User: This site on Methanocella ADP-ribose pyrophosphatase combines an acidic loop, an aromatic loop and scattered positive charges. How can an antibody Fv cover the greasy surfaces while giving the charges partners?

Target: MAVRFIVGCGAIVVGKDKKMLMVRQMVGYWAGRWIFPGGKLEMGETLEAAARREVLEETGCRFETVRQIGAYVSYDPDTTFEKQVVLVYYLGNYSGGTLVVGEGVIDSGWFSVDEIEAMAAKGEVPAILLKVMKDALYDQ

Starting Fv: VH: QITLKESGPTLVKPTQTLTLTCTVSGFSLTDYDVHWIRQPPGKALEWLGVIAYDNFKYYNAAFMSRLTITKDNSKNQVVLTMNNMDPVDTATYYCARDSEVIFAFDYWGQGTLVTVSS VL: DIQMTQSPSSLSASVGDRVTITCKASQDIEEGLAWYQQKPGKAPKLLIYDASYRFTGVPDRFSGSGYGTDFTFTISSLQPEDIATYFCQQRWRLPLTFGQGTKLEIK

Folding the sequences together gives this model.
């Protein structure tokens, strides 16, 4: 049985008043939750290019990269030999585009850090993404 | 060993409330999502809803007005409550574990048949 | 909601035969499809996830393929213990939905 890695790429895009760009996911494991925009790395694509493409597709927005925040591993402890997911996130500054509810999402918007923390406390933002946000803000 | 087991009444009268408990073993409810699915006799499986490891909940719109899913992580229990039962709700009810990585129901309970009749 | 349509509804085959079951999604679901085996009176068991990957402990004779809307499940050499109903399930969008099932019998 082949072992498989899935690479997801996304970005925390910071806009006016230091609010962060989020989408409400239509599909996938986190359907119905608010996440930072992102999706799967495609063949022939760099990690940063994938993050830019997904942000643009999902929200209509562009960003200038500040840095890579980090890479995070998700795996099932009962089945770690079948599949692992690697998530790579970039920190970026909003640089243009009109916010839309784009491909594969059911809502989009700008949220403060405090709003995101309150949402995560209720399960509306997955806990791993709260960690990504804190790494972006506090672990420079 | 990973197990899920459904328990509760097997006969319910129309208009009554059904309460089923899924008791899990071999994994933590803080690490995995649990879904409820039912299968009417001779018909396709129907997804009812999910309670996630972090308490996110999502219900099938067809049932959401009368469906509640809760859990107690310390008791390893997930509870389905379904109000205003009708004979069309007669089905075998399953709980199943979901992994965000595998993205499938890797372990199911054995199911419990609930009959709704007067 | 995404509808999952299986073909055929039932199927008879001999031990050793190659068995093929298809599943069609009403919308593009990429590889977000699972296959389950359900023996009479028992709960479903996961066989295939992400359209083509065998779950741990599933025999090599079971396989899946497809992407988008058209999916195929194959048993390469049917065994007596494979008598069951087989279901596809989409994992792409809520609510999660299942195919109506294919009842497999041995001649």
């Amino acid at each position: 049985m082949a072992v498989r890695f899935i690479v997801g790429c996304g970005a925390i895009v910071v806009g006016k008043d230091k609010k962060m760009l989020m989408v409400r996911q239509m599909v996938g494991y986190w359907a119905g939750r608010w996440i930072f925009p992102g999706g799967k790395l495609e063949m022939g694509e760099t990690l940063e290019a994938a993050a830019r493409r997904e942000v643009l597709e999902e929200t209509g927005c562009r960003f200038e990269t500040v840095r890579q925040i980090g890479a995070y591993v998700s795996y099932d402890p009962d089945t770690t030999f079948e599949k692992q997911v690697v998530l790579v996130y970039y920190l970026g500054n909003y640089s243009g585009g009109t916010l839309v509810v784009g491909e594969g999402v059911i809502d989009s918007g700008w949220f403060s850090v405090d709003e995101i923390e309150a949402m995560a406390a209720k399960g509306e933002v997955p806990a791993i993404l709260l960690k990504v946000m804190k790494d972006a803000l506090y672990d420079q | 060993q990973i197990t899920l087991k459904e328990s509760g009444p097997t006969l319910v009268k129309p208009t009554q409330t059904l309460t089923l408990t899924c008791t899990v073993s071999g994994f933590s409810l803080t690490d995995y999502d649990v879904h409820w699915i039912r299968q009417p006799p001779g018909k396709a499986l129907e997804w009812l809803g999910v309670i996630a490891y972090d308490n996110f909940k999502y219900y099938n719109a067809a049932f959401m007005s009368r469906l509640t899913i809760t859990k107690d992580n310390s008791k390893n229990q997930v509870v389905l409550t379904m109000n205003n039962m009708d004979p069309v709700d007669t089905a075998t009810y399953y709980c199943a574990r979901d992994s965000e990585v595998i993205f499938a129901f890797d372990y199911w309970g054995q199911g419990t048949l609930v009959t709704v009749s007067s | 909601d995404i509808q999952m349509t299986q073909s055929p509804s039932s199927l008879s085959a001999s031990v050793g035969d190659r068995v093929t079951i298809t599943c069609k999604a009403s919308q593009d679901i990429e590889e977000g499809l699972a296959w389950y085996q359900q023996k009479p009176g028992k709960a479903p068991k996961l066989l295939i996830y992400d359209a083509s990957y065998r779950f741990t402990g599933v025999p090599d004779r079971f396989s899946g393929s497809g992407y988008g809307t058209d999916f195929t499940f194959t048993i390469s050499s049917l065994q007596p213990e494979d008598i069951a109903t087989y279901f596809c399930q989409q994992r792409w969008r809520l609510p999660l939905t299942f195919g109506q099932g294919t009842k497999l019998e041995i001649k």

Advisor: Every structure and binding effect here is computed rather than measured. Numbering is sequential along each chain. Binder residues are marked heavy-chain or light-chain; all others are the target's.

User: What does heavy-chain D33N with light-chain D50W do?

Advisor: The first aspartate hydrogen-bonds to Tyr29; the second forms salt bridges with Arg4 and Lys83. The pair is predicted to be strongly deleterious. No reliable pose emerges, but losing the bridges plausibly contributes.

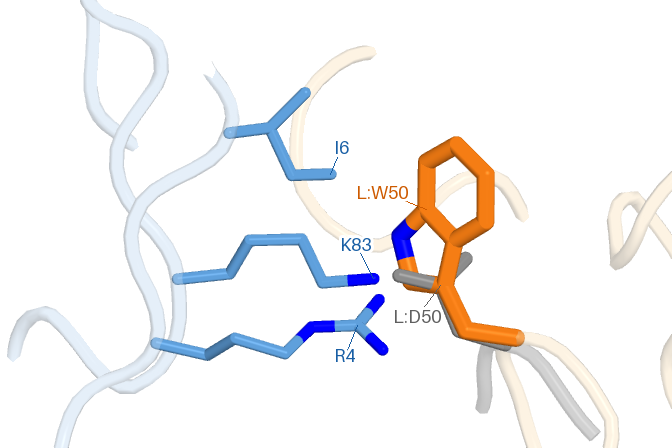
Light-chain D50W is shown near Arg4 and Lys83, with the old side chain gray, the new orange and target residues blue. The close-ups each come from a single predicted structure, whose polar contacts are dashed; the description keeps to bonds found in a majority of the models.

User: And heavy-chain Y32W/D54N/F56I with light-chain Y49F?

Advisor: In order, the originals hydrogen-bond to Asp76 and Asp78, pair with Arg33, cover Gly32, Arg33 and Gly123, and hydrogen-bond to Glu82. The prediction is strongly deleterious. Placement is uncertain, perhaps because several polar contacts are disturbed together.

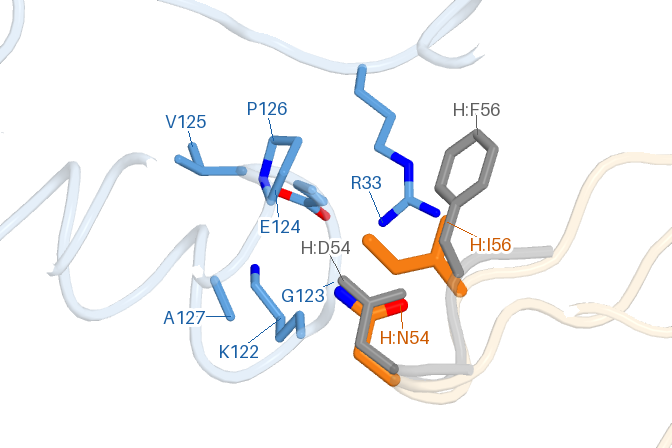
Heavy-chain D54N/F56I is overlaid on the earlier pose near Arg33 and Gly123.

User: Heavy-chain A52E with light-chain R54V?

Advisor: These positions only graze Arg33 and Glu82, respectively. Mutating both is predicted to be highly deleterious, with no dependable pose. Such slight contacts don't explain it.

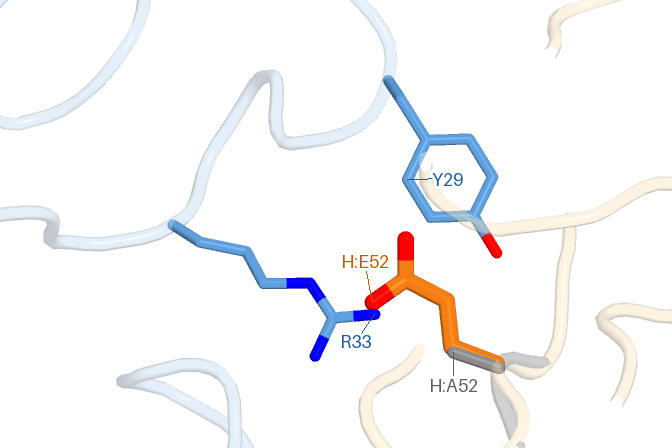
Heavy-chain A52E is overlaid near Tyr29 and Arg33.

User: What about heavy-chain D54S/Y58F/F103Y with light-chain D50P?

Advisor: The aspartates bridge to Arg33, Arg4 and Lys83, while the rings meet Gly32, Gly28 and Tyr29. This candidate is predicted to be severely deleterious. Its pose is unresolved; lost bridges or proline's rigid backbone could be responsible.

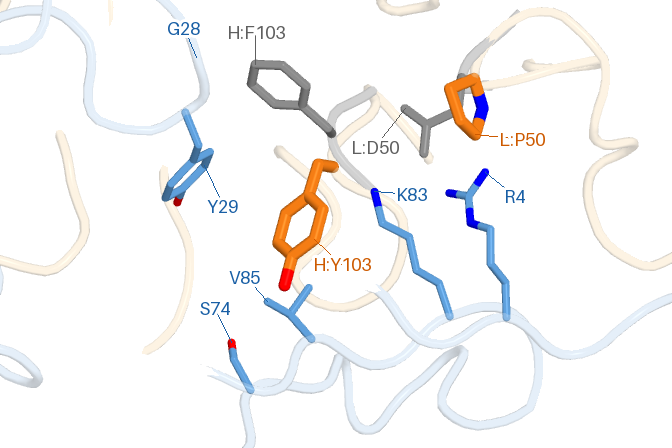
Heavy-chain F103Y and light-chain D50P are overlaid near Tyr29, Arg4 and Lys83.

User: Heavy-chain F56I with light-chain F55V?

Advisor: The first ring covers Gly32, Arg33 and Gly123, the second Thr79. A large deleterious effect is predicted, without a trustworthy pose. Branched side chains may substitute poorly for flat rings.

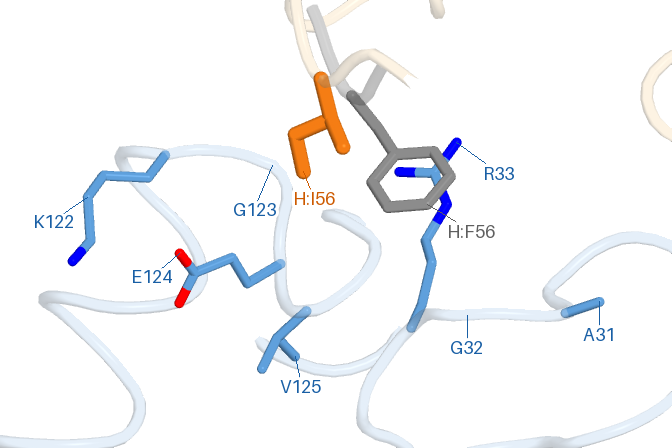
Heavy-chain F56I is overlaid near Gly32, Arg33 and Gly123.

User: How about heavy-chain D54Y with light-chain D50W/T56H/W92R?

Advisor: The aspartates pair with Arg33, Arg4 and Lys83, threonine hydrogen-bonds to Glu82, and tryptophan lies against Val27. The set is predicted to be strongly deleterious. New contacts are uncertain, though neither aromatic replacement can form a salt bridge.

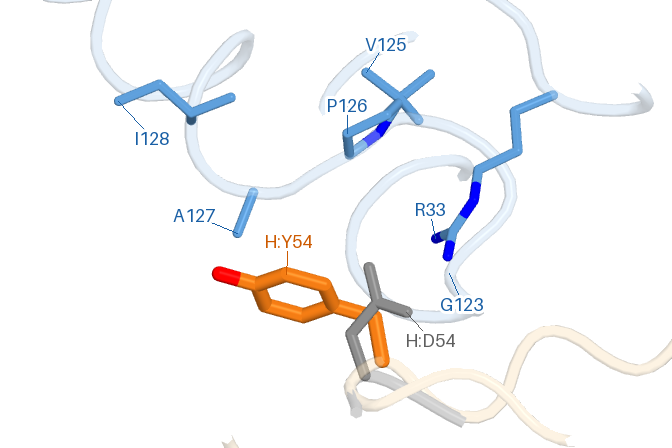
Heavy-chain D54Y is overlaid near Arg33 and Ala127.

User: Heavy-chain A52Y with light-chain W92Y?

Advisor: Alanine grazes Arg33; tryptophan contacts Val27 and shares a backbone hydrogen bond with Gly28. The pair is predicted to be beneficial, and both mutations carry forward in the best design so far. Light-chain Tyr92 keeps those contacts, while heavy-chain Tyr52 rests against Tyr29 and hydrogen-bonds to its backbone. Heavy-chain Asp54 gains a bond to Ala127's backbone, although heavy-chain Phe56 leaves Gly32. Filling space beside Tyr29 may help, but neither mutation is isolated.

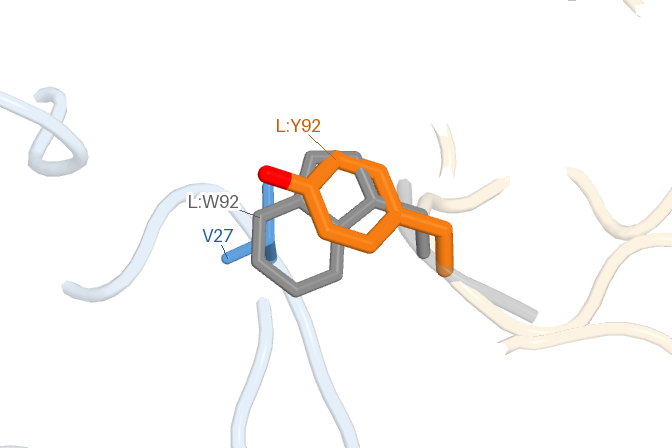
Light-chain W92Y is shown beside Val27.

User: From there, heavy-chain Y32F/S99Y with light-chain Y49V/R93L?

Advisor: The tyrosines hydrogen-bond to Asp76, Asp78 and Glu82, serine brushes Tyr29 and Asp76, and arginine meets Met26. The result is predicted to be highly deleterious. The pose shifts, with heavy-chain Tyr99 and light-chain Val49 against Phe81, and heavy-chain Arg97 loses its bridge to Asp78. Added packing apparently cannot repay the polar losses.

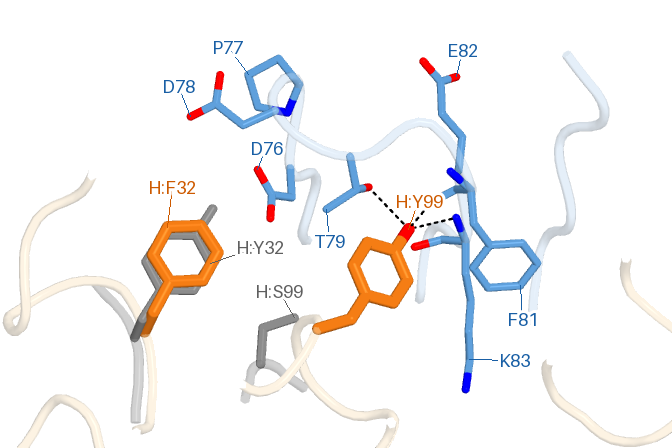
Heavy-chain Y32F/S99Y is shown near Asp76, Asp78 and Phe81.

User: Heavy-chain D54V/E100D?

Advisor: Aspartate engages Arg33 and Ala127, and glutamate leans on Tyr29. The mutations are predicted to be severely deleterious, leaving placement unclear. Valine's lack of polar groups and the shorter acid's reach may both matter.

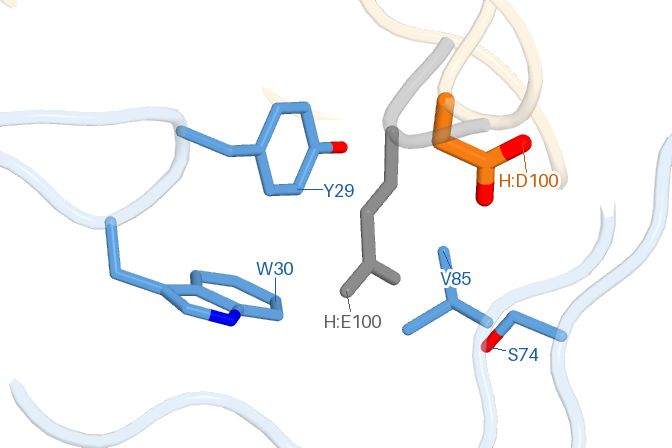
Heavy-chain E100D is overlaid near Tyr29 and Trp30.

User: What happens with heavy-chain Y52D/Y58S?

Advisor: The first tyrosine holds Tyr29; the second only skims Gly32. Replacing them is predicted to be strongly deleterious. No settled pose results, possibly because small polar residues leave this loop uncovered.

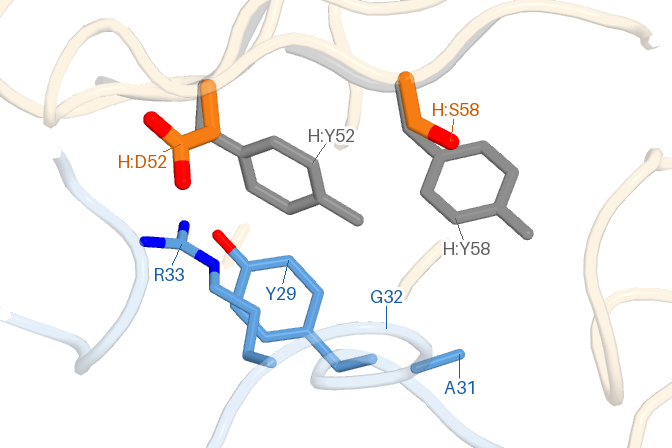
Heavy-chain Y52D/Y58S is overlaid near Tyr29 and Gly32.

User: Heavy-chain Y32F/D106Q?

Advisor: Tyrosine hydrogen-bonds to Asp76 and Asp78, while aspartate sits near the like-charged Asp76. This is predicted to be deleterious, though less severely. Phenylalanine merely grazes Asp78, and glutamine Thr79. Losing the hydroxyl probably outweighs any relief from repulsion.

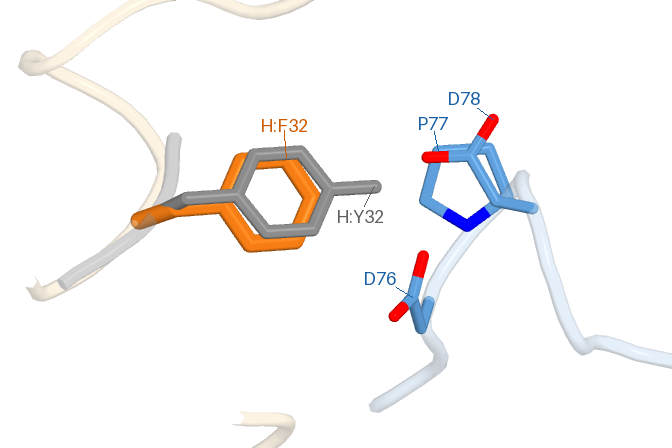
Heavy-chain Y32F is shown beside Asp76 and Asp78.

User: And heavy-chain D54E/V101F?

Advisor: Aspartate bonds to Arg33 and Ala127; valine nestles among Ser74, Tyr75, Asp76 and Lys83. The prediction is highly deleterious, with no reliable structure. Charge is preserved, so added length or bulk may be the problem.

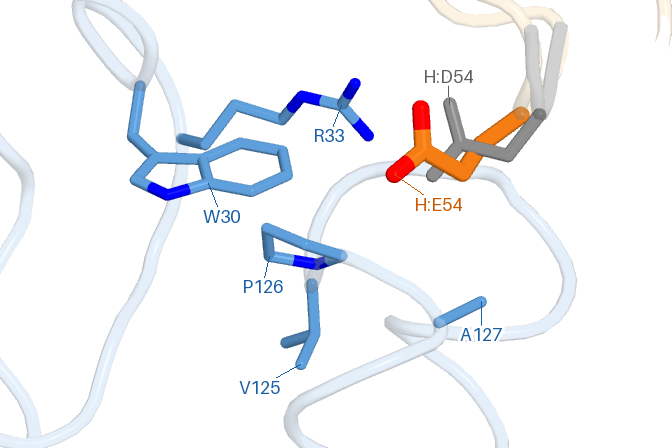
Heavy-chain D54E is overlaid near Arg33 and Ala127.

User: Heavy-chain Y52A/Y53D/F56Y/A104G?

Advisor: The tyrosines contact Tyr29 and Trp30, phenylalanine covers Arg33, Gly123 and Glu124, and alanine has no consistent partner. Together the mutations are predicted to be strongly deleterious. The pose is uncertain; removing two rings from the aromatic loop is a plausible cause.

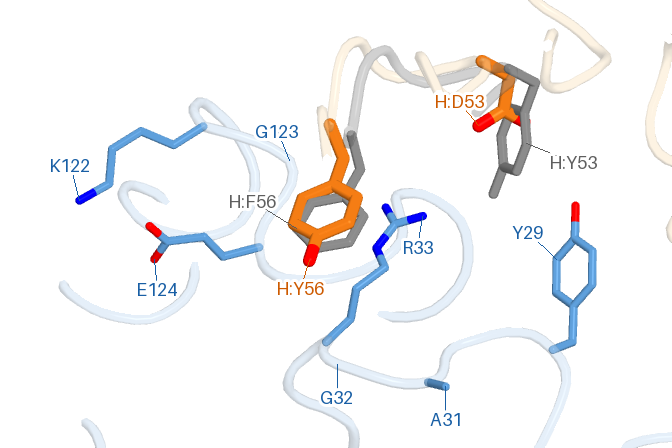
Heavy-chain Y53D/F56Y is shown near Tyr29, Arg33 and Gly123.

User: How does heavy-chain D33V with light-chain E30Q fare?

Advisor: Aspartate hydrogen-bonds to Tyr29, and glutamate brushes Lys40. This candidate is predicted to be severely deleterious. Glutamine bonds to Glu42 in a shifted pose, but valine finds no lasting contact and heavy-chain Tyr52 loses its bond to Tyr29. The aspartate may help position that loop.

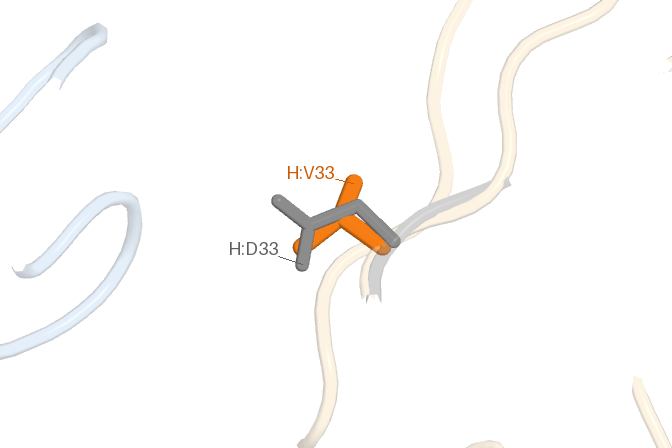
Heavy-chain D33V is shown with the old binder overlaid on the new pose and no target residue close enough to draw.

User: Heavy-chain F56S with light-chain R93Q?

Advisor: Phenylalanine lies over Arg33, Gly123 and Glu124, and arginine against Met26. The predicted effect is strongly deleterious. No clear pose forms, perhaps because serine offers too little surface.

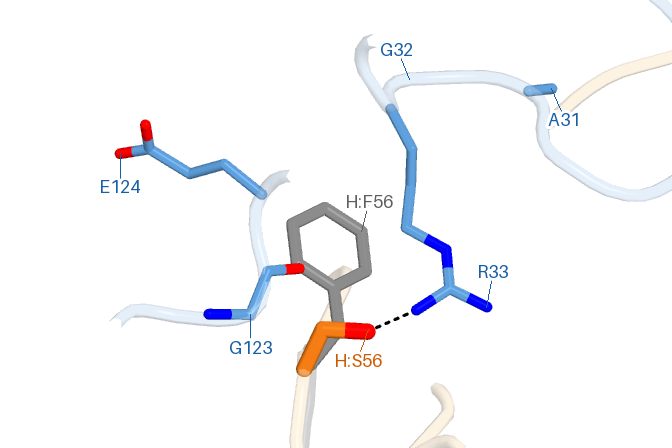
Heavy-chain F56S is shown near Arg33, Gly123 and Glu124.

User: Heavy-chain Y52M/I102H?

Advisor: Tyrosine touches Tyr29 and bonds to its backbone; isoleucine skims Asp76, Thr79 and Lys83. The pair is predicted to be highly deleterious. Methionine keeps the packing without the bond, while histidine hydrogen-bonds to Asp76 and Glu82. Those gains may not offset the lost bond and the cost of burying histidine.

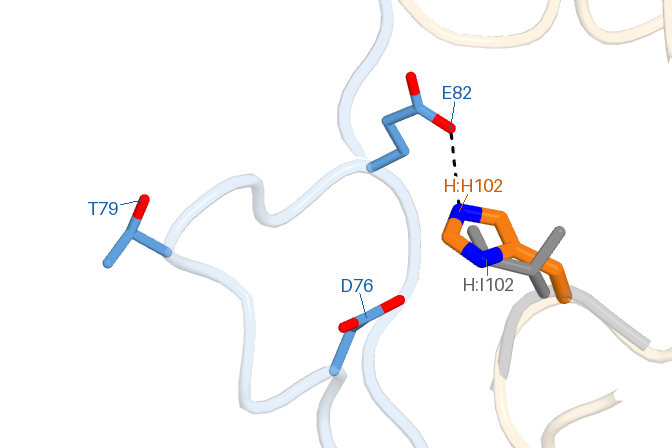
Heavy-chain I102H is shown near Asp76, Thr79 and Glu82.

User: What about heavy-chain S99N/E100M/F103R with light-chain L94H?

Advisor: Serine brushes Tyr29 and Asp76, glutamate meets Tyr29, phenylalanine covers Gly28 and Tyr29, and leucine touches Ala31. The combination is predicted to be beneficial and is kept. Heavy-chain Asn99 hydrogen-bonds to Asp76, heavy-chain Met100 reaches Tyr29, Trp30 and Leu87, and heavy-chain Arg103 retains the ring's contacts. Light-chain His94 only grazes Ala31, and light-chain Arg91 approaches the like-charged Lys83. Fuller hydrophobic packing and the hydrogen bond probably outweigh these costs, though no single mutation can be credited.

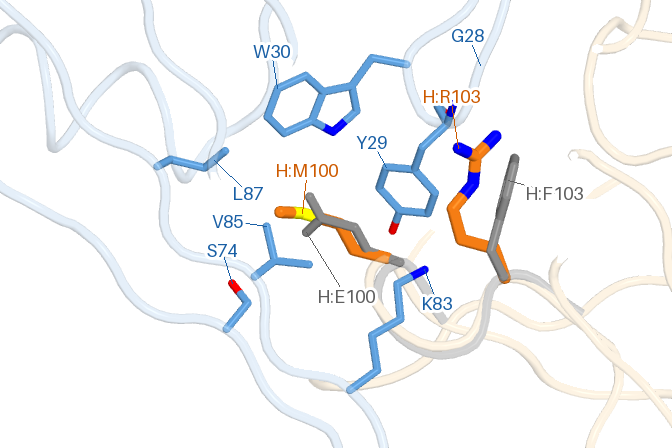
Heavy-chain E100M/F103R is shown near Gly28, Tyr29, Trp30 and Leu87.

User: Which design is best overall?

Advisor: Heavy-chain A52Y/S99N/E100M/F103R with light-chain W92Y/L94H, a combination predicted to be strongly beneficial relative to the start.

Final Fv: VH: QITLKESGPTLVKPTQTLTLTCTVSGFSLTDYDVHWIRQPPGKALEWLGVIYYDNFKYYNAAFMSRLTITKDNSKNQVVLTMNNMDPVDTATYYCARDNMVIRAFDYWGQGTLVTVSS VL: DIQMTQSPSSLSASVGDRVTITCKASQDIEEGLAWYQQKPGKAPKLLIYDASYRFTGVPDRFSGSGYGTDFTFTISSLQPEDIATYFCQQRYRHPLTFGQGTKLEIK

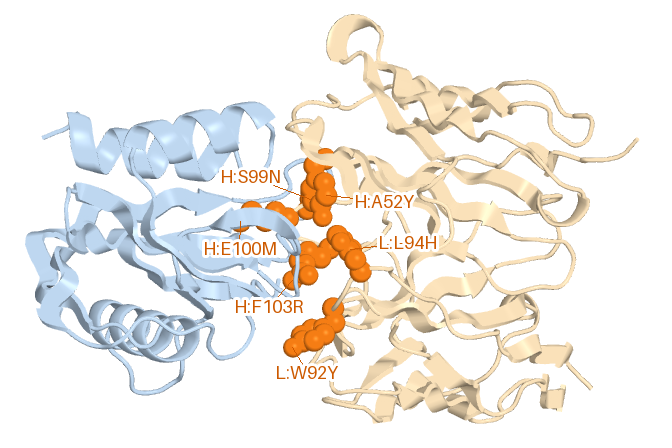
The final complex shows the target pale blue, the binder pale orange and the mutated side chains as orange spheres.

User: So what does this target want?

Advisor: Around Tyr29 and Trp30, the predictions favor packing backed by hydrogen bonds, from heavy-chain Asp33, Tyr52 and Met100. At Asp76 and Asp78 they favor donors and a positive charge, from heavy-chain Tyr32, Asn99 and Arg97, with compact heavy-chain Val101 nearby. Glu82 takes hydrogen bonds from light-chain Tyr49 and Thr56.

The basic residues are matched with acids: light-chain Asp50 for Arg4 and Lys83, light-chain Glu31 for Lys40, and heavy-chain Asp54 for Arg33, alongside the flat ring of heavy-chain Phe56.

Because the mutations come in groups, individual preferences remain inferences. Overall, the predictions favor keeping salt bridges and bonding hydroxyls, and disfavor stripping away the rings at heavy-chain positions 52 and 56 or crowding snug positions.